# Fitting a nanobody to HlyU

An arginine stands on a helix of our target, the transcriptional activator HlyU from Phreatobacter stygius, carrying a positive charge at the end of a long side chain. The site around it takes in that helix, a neighboring strand and a short loop. Our binder is a 112-residue nanobody. Every structure and binding outcome here comes from prediction, with nothing measured in an experiment.

Target sequence: MSFLKSLFGRRAASEEAKAPDPAHALEYKGFVIRATPFKNEGQFQTAGSIEKEIDGVRQEHKFLRADRHASFEDAVTFSLSKGRQIIDEQGDRVFR

Starting nanobody: EVQLVESGGGLVQAGGSLRLSCVASGISISNKLFAWYRQPPGNERDWVATIFEDDTNYADSVKGRFTVSRDNAKNTLYLQMNSLEPEDTATYYCWDIPNKIWGQGTLVTVSS

In silico complex, binder last:
Amino acid sequence: MSFLKSLFGRRAASEEAKAPDPAHALEYKGFVIRATPFKNEGQFQTAGSIEKEIDGVRQEHKFLRADRHASFEDAVTFSLSKGRQIIDEQGDRVFR
Amino acid sequence: EVQLVESGGGLVQAGGSLRLSCVASGISISNKLFAWYRQPPGNERDWVATIFEDDTNYADSVKGRFTVSRDNAKNTLYLQMNSLEPEDTATYYCWDIPNKIWGQGTLVTVSS
């Protein structure tokens, strides 16, 4: 029962969390920025994550901005630019 | 009208090198998000690399062997492919992510 429950529970969780498209990610100053904009009321909202492995541990900072865009691809581009800006301002402190 | 034309493909021996070109018209490649994809015979297109301004990302299978670059004066993207393996055999496409435009591609065949 626990094996089957774990399998089905994990699959259900995976269906809600889509893997980010690797074509929408960049390496920047030792970090990885992933753009993950989402549809909200007919527009696409700026969103993404900043990741880095520090001392063997994967660190992640998720960000969201109020900016909305008519196209998904514009939101991707803007999200990548915001990720770079956050890294420039905070560096590793973004994880604290 | 945005148009992308790939070139530079051909037959090359394993361990060899090849440089692909993607000439863009109707759009500037500077400050834009572009990708290289490849489609092996009988398979789906696989992501190879992304470039946005000076920042890049590569698929694990090509990292360290492939390099994306651009020449803004020629409005051209490049894919430098080194240490080629038979598994790199595919039709290579550049892809304008914002406009979702593919070219016809350029065939790379890597022989053993």
């Amino acid at each position: 029962m626990s094996f089957l429950k774990s399998l089905f529970g994990r699959r259900a969780a995976s269906e809600e969390a889509k893997a980010p498209d690797p074509a929408h990610a960049l390496e920047y100053k030792g970090f990885v920025i992933r753009a993950t904009p989402f549809k909200n009321e007919g527009q696409f909202q700026t969103a993404g994550s900043i990741e880095k492995e520090i001392d063997g541990v994967r660190q992640e900072h998720k960000f969201l901005r109020a900016d909305r865009h008519a196209s998904f691809e514009d939101a991707v581009t803007f999200s990548l630019s915001k990720g770079r800006q956050i890294i420039d301002e905070q560096g590793d402190r973004v994880f604290r | 009208e945005v148009q992308l034309v790939e070139s530079g493909g051909g037959l090359v021996q394993a361990g060899g090198s090849l440089r692909l070109s993607c000439v863009a018209s109707g759009i500037s490649i500077s400050n834009k998000l572009f990708a290289w994809y490849r489609q092996p015979p009988g398979n789906e297109r696989d992501w190879v690399a992304t470039i946005f301004e000076d920042d890049t990302n590569y698929a694990d299978s090509v990292k360290g062997r492939f390099t994306v670059s651009r020449d803004n004066a020629k409005n051209t993207l490049y894919l430098q492919m080194n240490s080629l393996e038979p598994e790199d055999t595919a039709t290579y496409y550049c892809w304008d992510i914002p406009n979702k435009i593919w070219g016809q591609g350029t065939l790379v065949t890597v022989s053993s």

Residues are numbered sequentially along each chain, without an antibody numbering scheme. At the start, the nanobody's CDR2 loop meets the target's arginine, R84, and its strand from A25 to Y28. CDR1 and CDR3 lie toward the helical stretch from E73 to L80, and framework residue W47 rests on the target loop at P22 and A23.

Each mutant changes one nanobody residue and is compared with the baseline, the best design so far.

## CDR3 and CDR1 beside the helix

Problem: What does I97->L, a swap between isomers in CDR3, do to the fit?

Solution: It is predicted to be helpful. Isoleucine touches only the target's H24, while leucine keeps that contact and reaches F72, E73 and V76. Branching farther from the backbone probably puts its methyl groups within reach of the helix. The nanobody's L33 loses its packing on target L80, but the mutant still becomes the baseline.

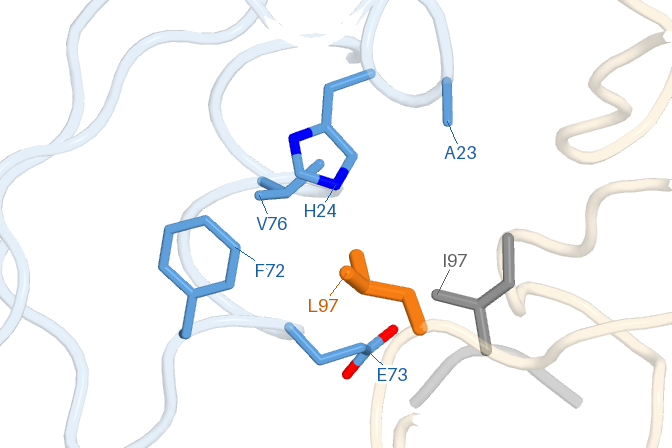
I97->L near target H24, F72, E73 and V76, with the old side chain gray, the new one orange and target residues blue. Throughout, dashed lines are the polar contacts of just the one model drawn; the text counts only contacts that most of the models share.

Problem: How does L33->M, which puts an unbranched side chain in CDR1, fare?

Solution: It ranks far worse. Leucine only grazes the target, including A23, V76, T77 and L80, yet with methionine the model cannot place the nanobody reliably. Such light contacts do not explain so large a drop, though leucine may help shape the binding surface. L33 stays.

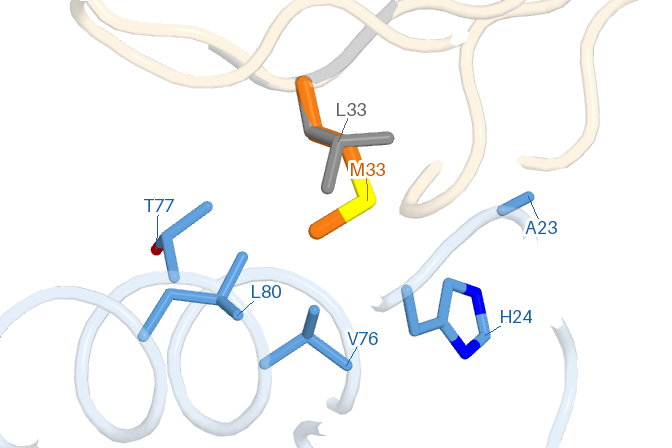
L33->M laid onto the baseline pose, near target A23, V76, T77 and L80.

## CDR2 from R84 to A23

Problem: What happens when E53->R reverses a charge in CDR2?

Solution: The mutation is predicted to be very harmful. Glutamate forms a salt bridge with the target's R84, and the arginine mutant has no dependable binding pose. The likely cause is the loss of that attraction, perhaps compounded by two positive charges meeting. We keep E53.

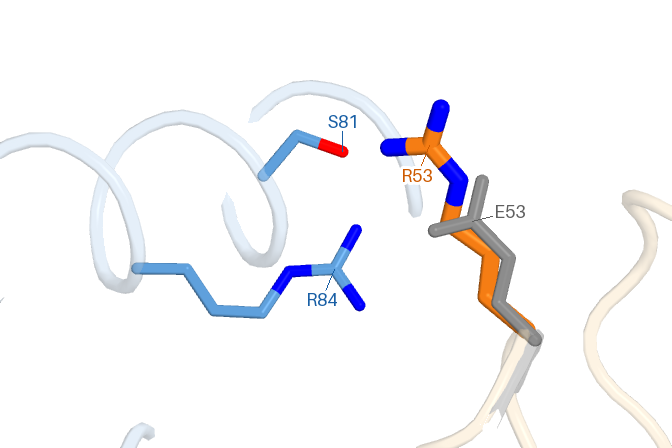
E53->R overlaid on the baseline pose, beside target S81 and R84.

Problem: Nearby in CDR2, what is the effect of D55->Q?

Solution: This mutant is predicted to bind much more weakly. Aspartate lies against the target's L26 and Y28 and makes its own salt bridge to R84. Glutamine touches all three, with a hydrogen bond replacing the salt bridge. It is both neutral and longer, so this mutant alone cannot separate charge from fit. D55 remains.

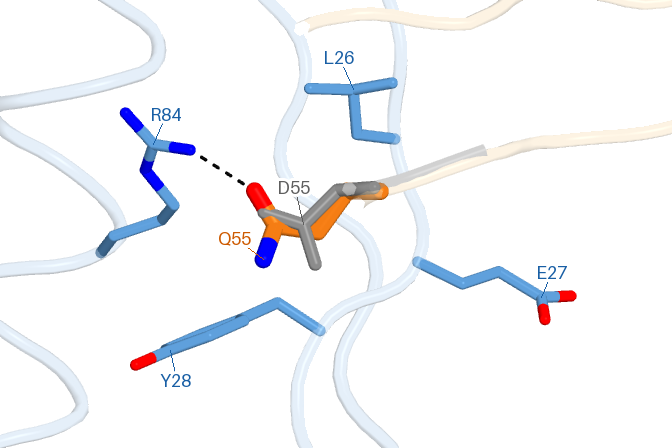
D55->Q among target L26, Y28 and R84.

Problem: How does the interface respond to T50->L at the base of CDR2?

Solution: The mutant ranks far worse. Threonine nestles against the target's A23 and hydrogen-bonds to its backbone, whereas leucine leaves the model without a trustworthy pose. Leucine has no hydroxyl for that bond and is probably too bulky this close to the target's main chain. The baseline is unchanged.

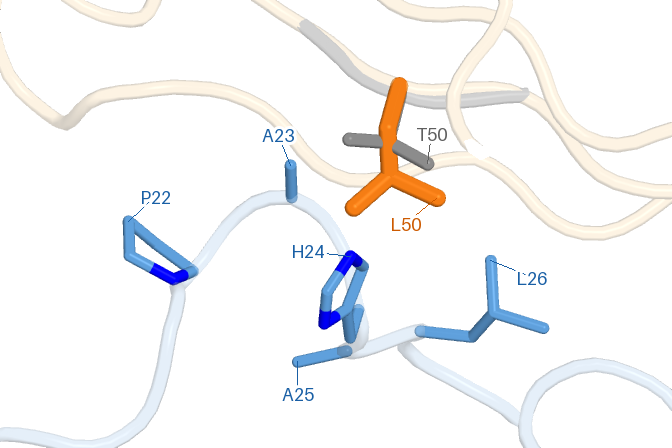
T50->L placed on the baseline pose, along target P22 to L26.

## The charged residues of the helix

Problem: What does K32->H do in CDR1, near the target's E73?

Solution: It is predicted to strengthen binding. Lysine only brushes E73, and histidine makes no consistent contact with the target. Elsewhere, the nanobody's K100 picks up packing against E73. The benefit may be indirect, since histidine's own contacts do not account for it. H32 joins L97 in the baseline.

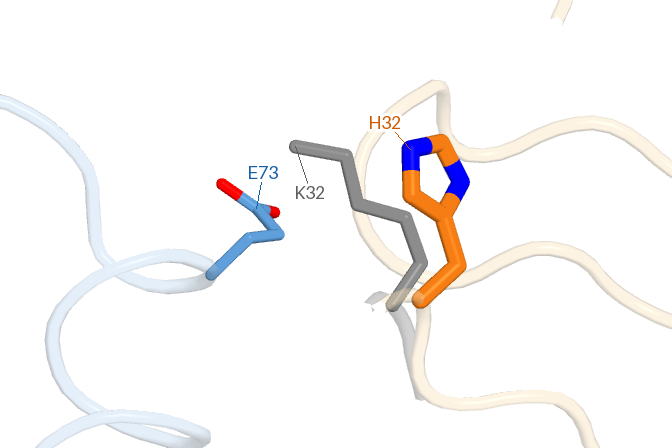
K32->H with target E73.

Problem: What comes of E53->L, which offers the target's R84 a hydrophobic neighbor in CDR2?

Solution: It is predicted to weaken binding severely. Glutamate's salt bridge is gone, and no reliable pose emerges. Leucine adds no positive charge, so repulsion cannot explain both mutants at this position. Their shared loss of the carboxylate is the more plausible cause, and E53 is retained.

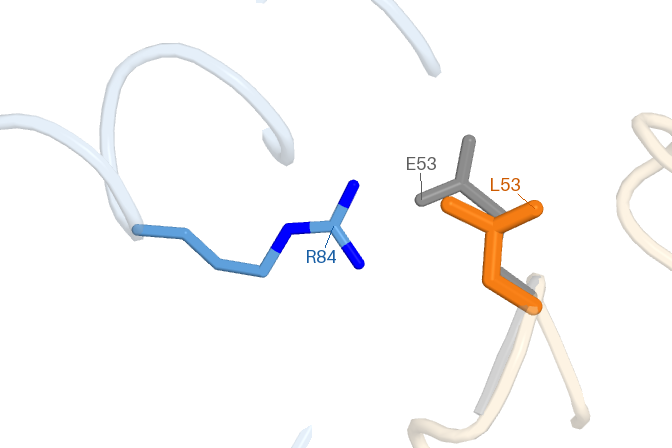
E53->L superimposed on the baseline pose, next to target R84.

Problem: And what about leucine two positions along, with D55->L?

Solution: This is predicted to be harmless, ranking about level with the baseline. Leucine gives up the salt bridge but packs against the target's L26, Y28 and R84. Within the nanobody, D54 takes up a salt bridge to R84 and T50 reaches target L26, while F52 loses touch with R84. These shifts may offset one another. With no clear gain, D55 stays.

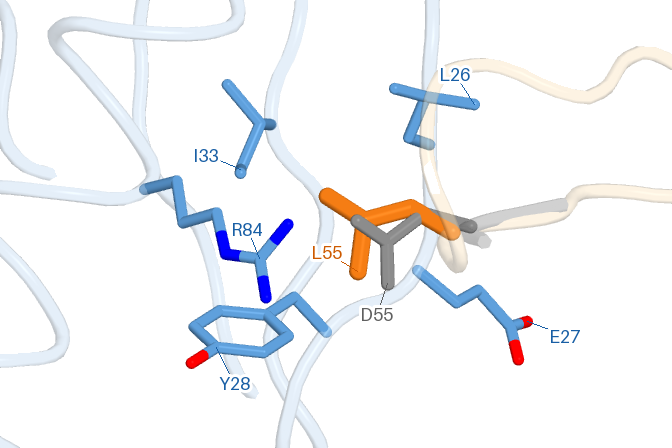
D55->L with target L26, E27, Y28, I33 and R84.

## The surface around V76

Problem: What follows when L97->N makes this CDR3 side chain polar?

Solution: The mutant ranks worse. In the current baseline, leucine lies against the target's E73 and V76. Asparagine still touches E73 and hydrogen-bonds to its backbone, but loses V76, and the nanobody's K100 loses its salt bridge to E73. The new bond apparently does not repay those losses, so L97 is kept.

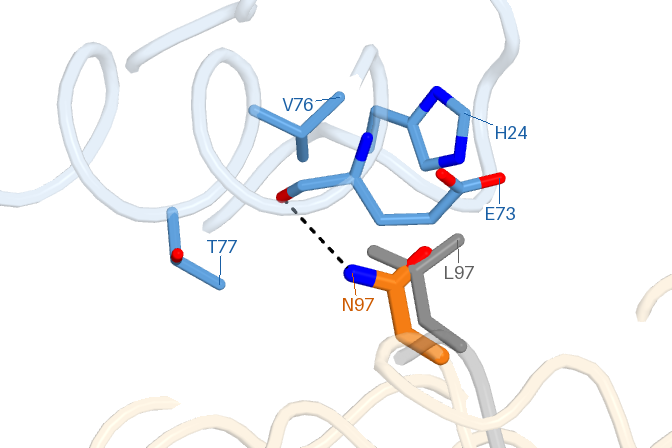
L97->N near target H24, E73, V76 and T77.

Problem: How does L33->I, which moves a branch closer to the CDR1 backbone, compare?

Solution: It is predicted to be harmful. Leucine skims the target's A23, V76, T77 and L80, while isoleucine settles more firmly on V76 and T77. The contacts alone do not explain the decline. Together with the methionine mutant, it suggests that leucine's particular shape matters here, and we keep it.

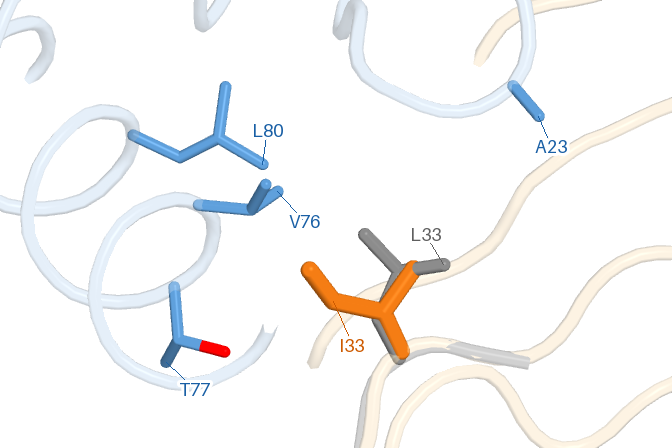
L33->I facing target A23, V76, T77 and L80.

## CDR2 along the strand

Problem: What does D55->N change by removing the charge while keeping the shape?

Solution: It is predicted to leave binding about the same. Asparagine stays against the target's L26, loses Y28, and trades the salt bridge to R84 for a hydrogen bond. As with leucine, the charge seems dispensable, which points to length as glutamine's problem. The baseline keeps D55.

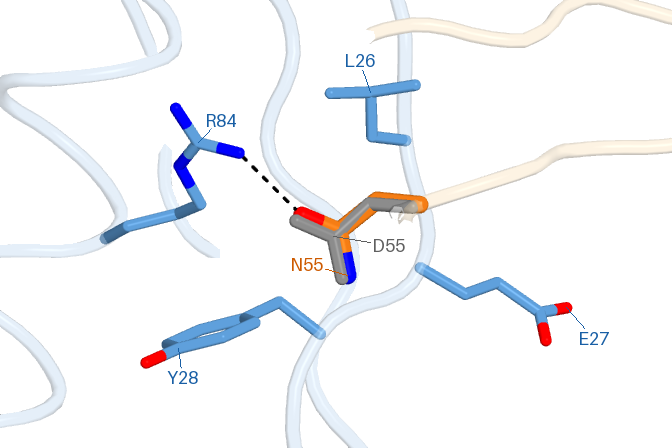
D55->N beside target L26, Y28 and R84.

Problem: What is the result of placing an aromatic ring there with D55->Y?

Solution: The mutant is predicted to bind far more weakly. Tyrosine lies against the target's Y28 and R84 but loses aspartate's salt bridge and its contact with L26. The nanobody's F52 also comes away from R84. The ring is probably too large for the space between strand and helix, and it is not adopted.

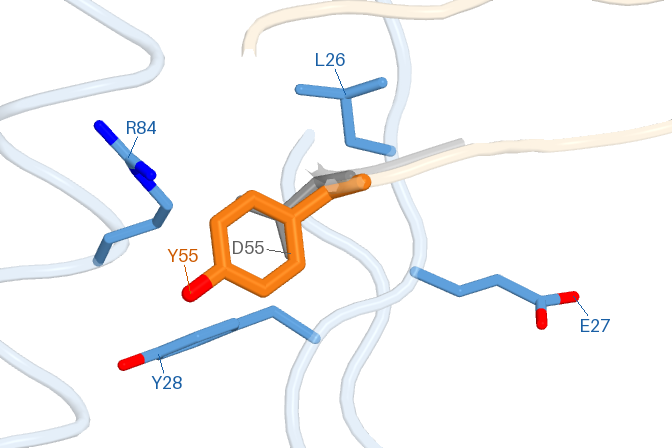
D55->Y with target L26, Y28 and R84.

Problem: How much does T50->S, the removal of one methyl group in CDR2, matter?

Solution: It is predicted to be very harmful. Serine preserves the hydrogen bond to the backbone of target A23 but no longer packs against that residue. Since leucine also ranks far worse, the position seems to need both a hydroxyl and a snug fit. Threonine provides both and stays.

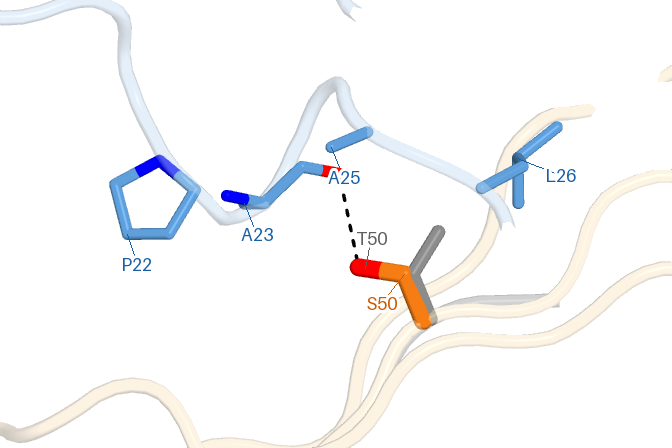
T50->S near target P22, A23, A25 and L26.

Problem: What happens when F52->T exchanges a CDR2 ring for a small polar side chain?

Solution: Predicted binding weakens sharply. Phenylalanine spans the target's strand and helix, touching L26, T77, L80 and R84. With threonine, the model finds no convincing placement for the nanobody. The short side chain presumably cannot cover this largely nonpolar patch, so F52 remains.

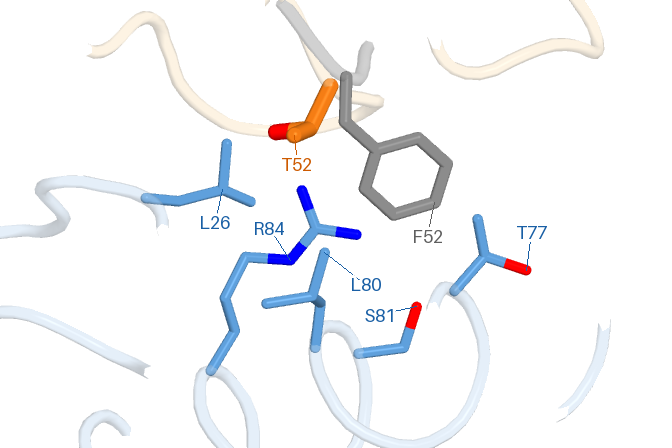
F52->T laid onto the baseline pose, among target L26, T77, L80 and R84.

Problem: Where does D55->S, a shorter side chain in CDR2, leave the design?

Solution: It ranks worse. Serine touches the target's L26 and hydrogen-bonds to R84, but lacks aspartate's salt bridge and Y28 contact. The nanobody's E53 gains packing on R84 and D54 forms a salt bridge to it, while N57 loses target L26. Asparagine makes similar direct contacts without a penalty, so serine may simply be too small. D55 stays.

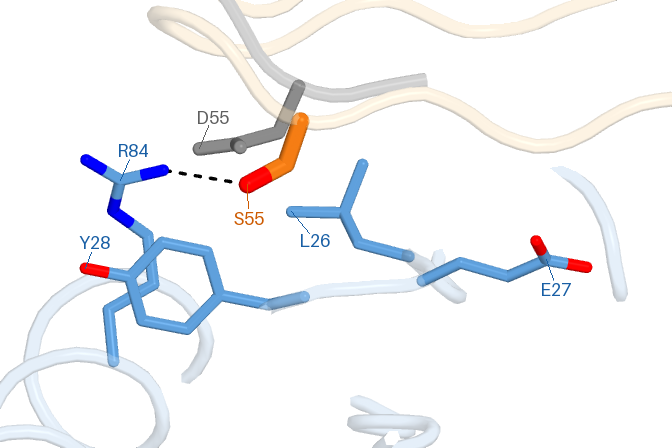
D55->S beside target L26, Y28 and R84.

Problem: What does N57->M do where CDR2 runs alongside the target's strand?

Solution: This mutant is predicted to bind more tightly. Asparagine rests on the target's A25 and L26, and methionine keeps both while extending to E27 and V32. Its flexible, nonpolar chain probably suits this mostly hydrophobic surface better than a short amide does. M57 enters the baseline.

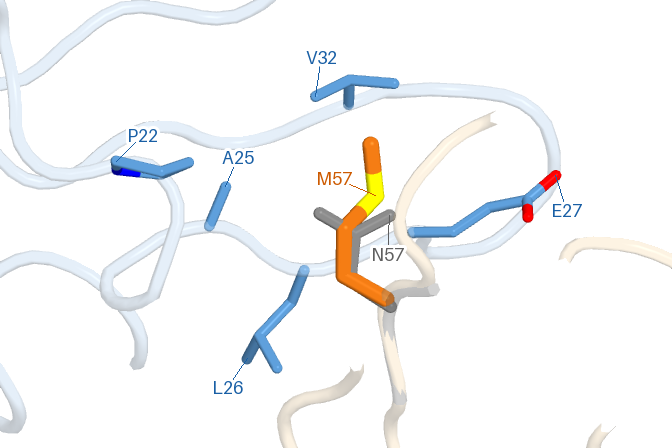
N57->M with target A25, L26, E27 and V32.

## What HlyU wants from a binder

The best design combines I97->L, K32->H and N57->M. It ranks far better than the starting nanobody, and its interface is predicted with confidence.

Final nanobody: EVQLVESGGGLVQAGGSLRLSCVASGISISNHLFAWYRQPPGNERDWVATIFEDDTMYADSVKGRFTVSRDNAKNTLYLQMNSLEPEDTATYYCWDLPNKIWGQGTLVTVSS

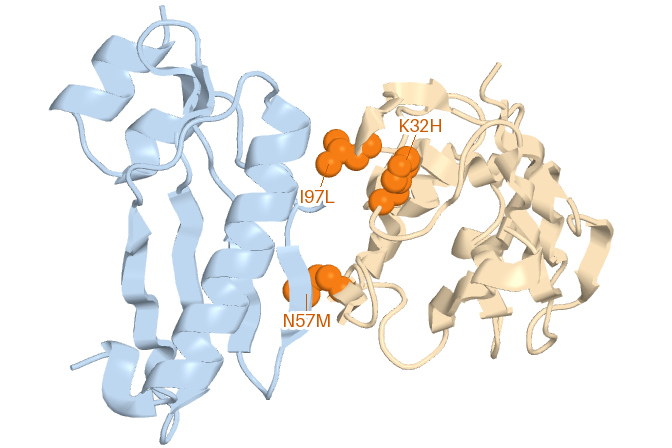
The whole final complex, with the target pale blue, the nanobody pale orange and the changed side chains as orange spheres.

The predictions favor an interface built on CDR2. They call for an acidic E53 opposite the target's R84, a large hydrophobic F52 across target L26 and L80, and T50 with both hydroxyl and methyl against target A23. Nanobody position 55 appears to depend on size more than charge: aspartate, asparagine and leucine perform about equally.

Around that core, the predictions favor methionine at nanobody position 57 to cover the strand, leucine at 97 to reach target V76, leucine at 33, and histidine over lysine at 32. The final model also retains contacts that no mutation probes directly: W47 on the target loop, a backbone hydrogen bond from T56 to target E27, and a salt bridge from K100 to target E73.

The changes to avoid, by these predictions, are removing the nanobody's acid at 53, shrinking 52, resizing 50 or 55, making 97 polar, and assuming that another hydrophobic residue can stand in for L33.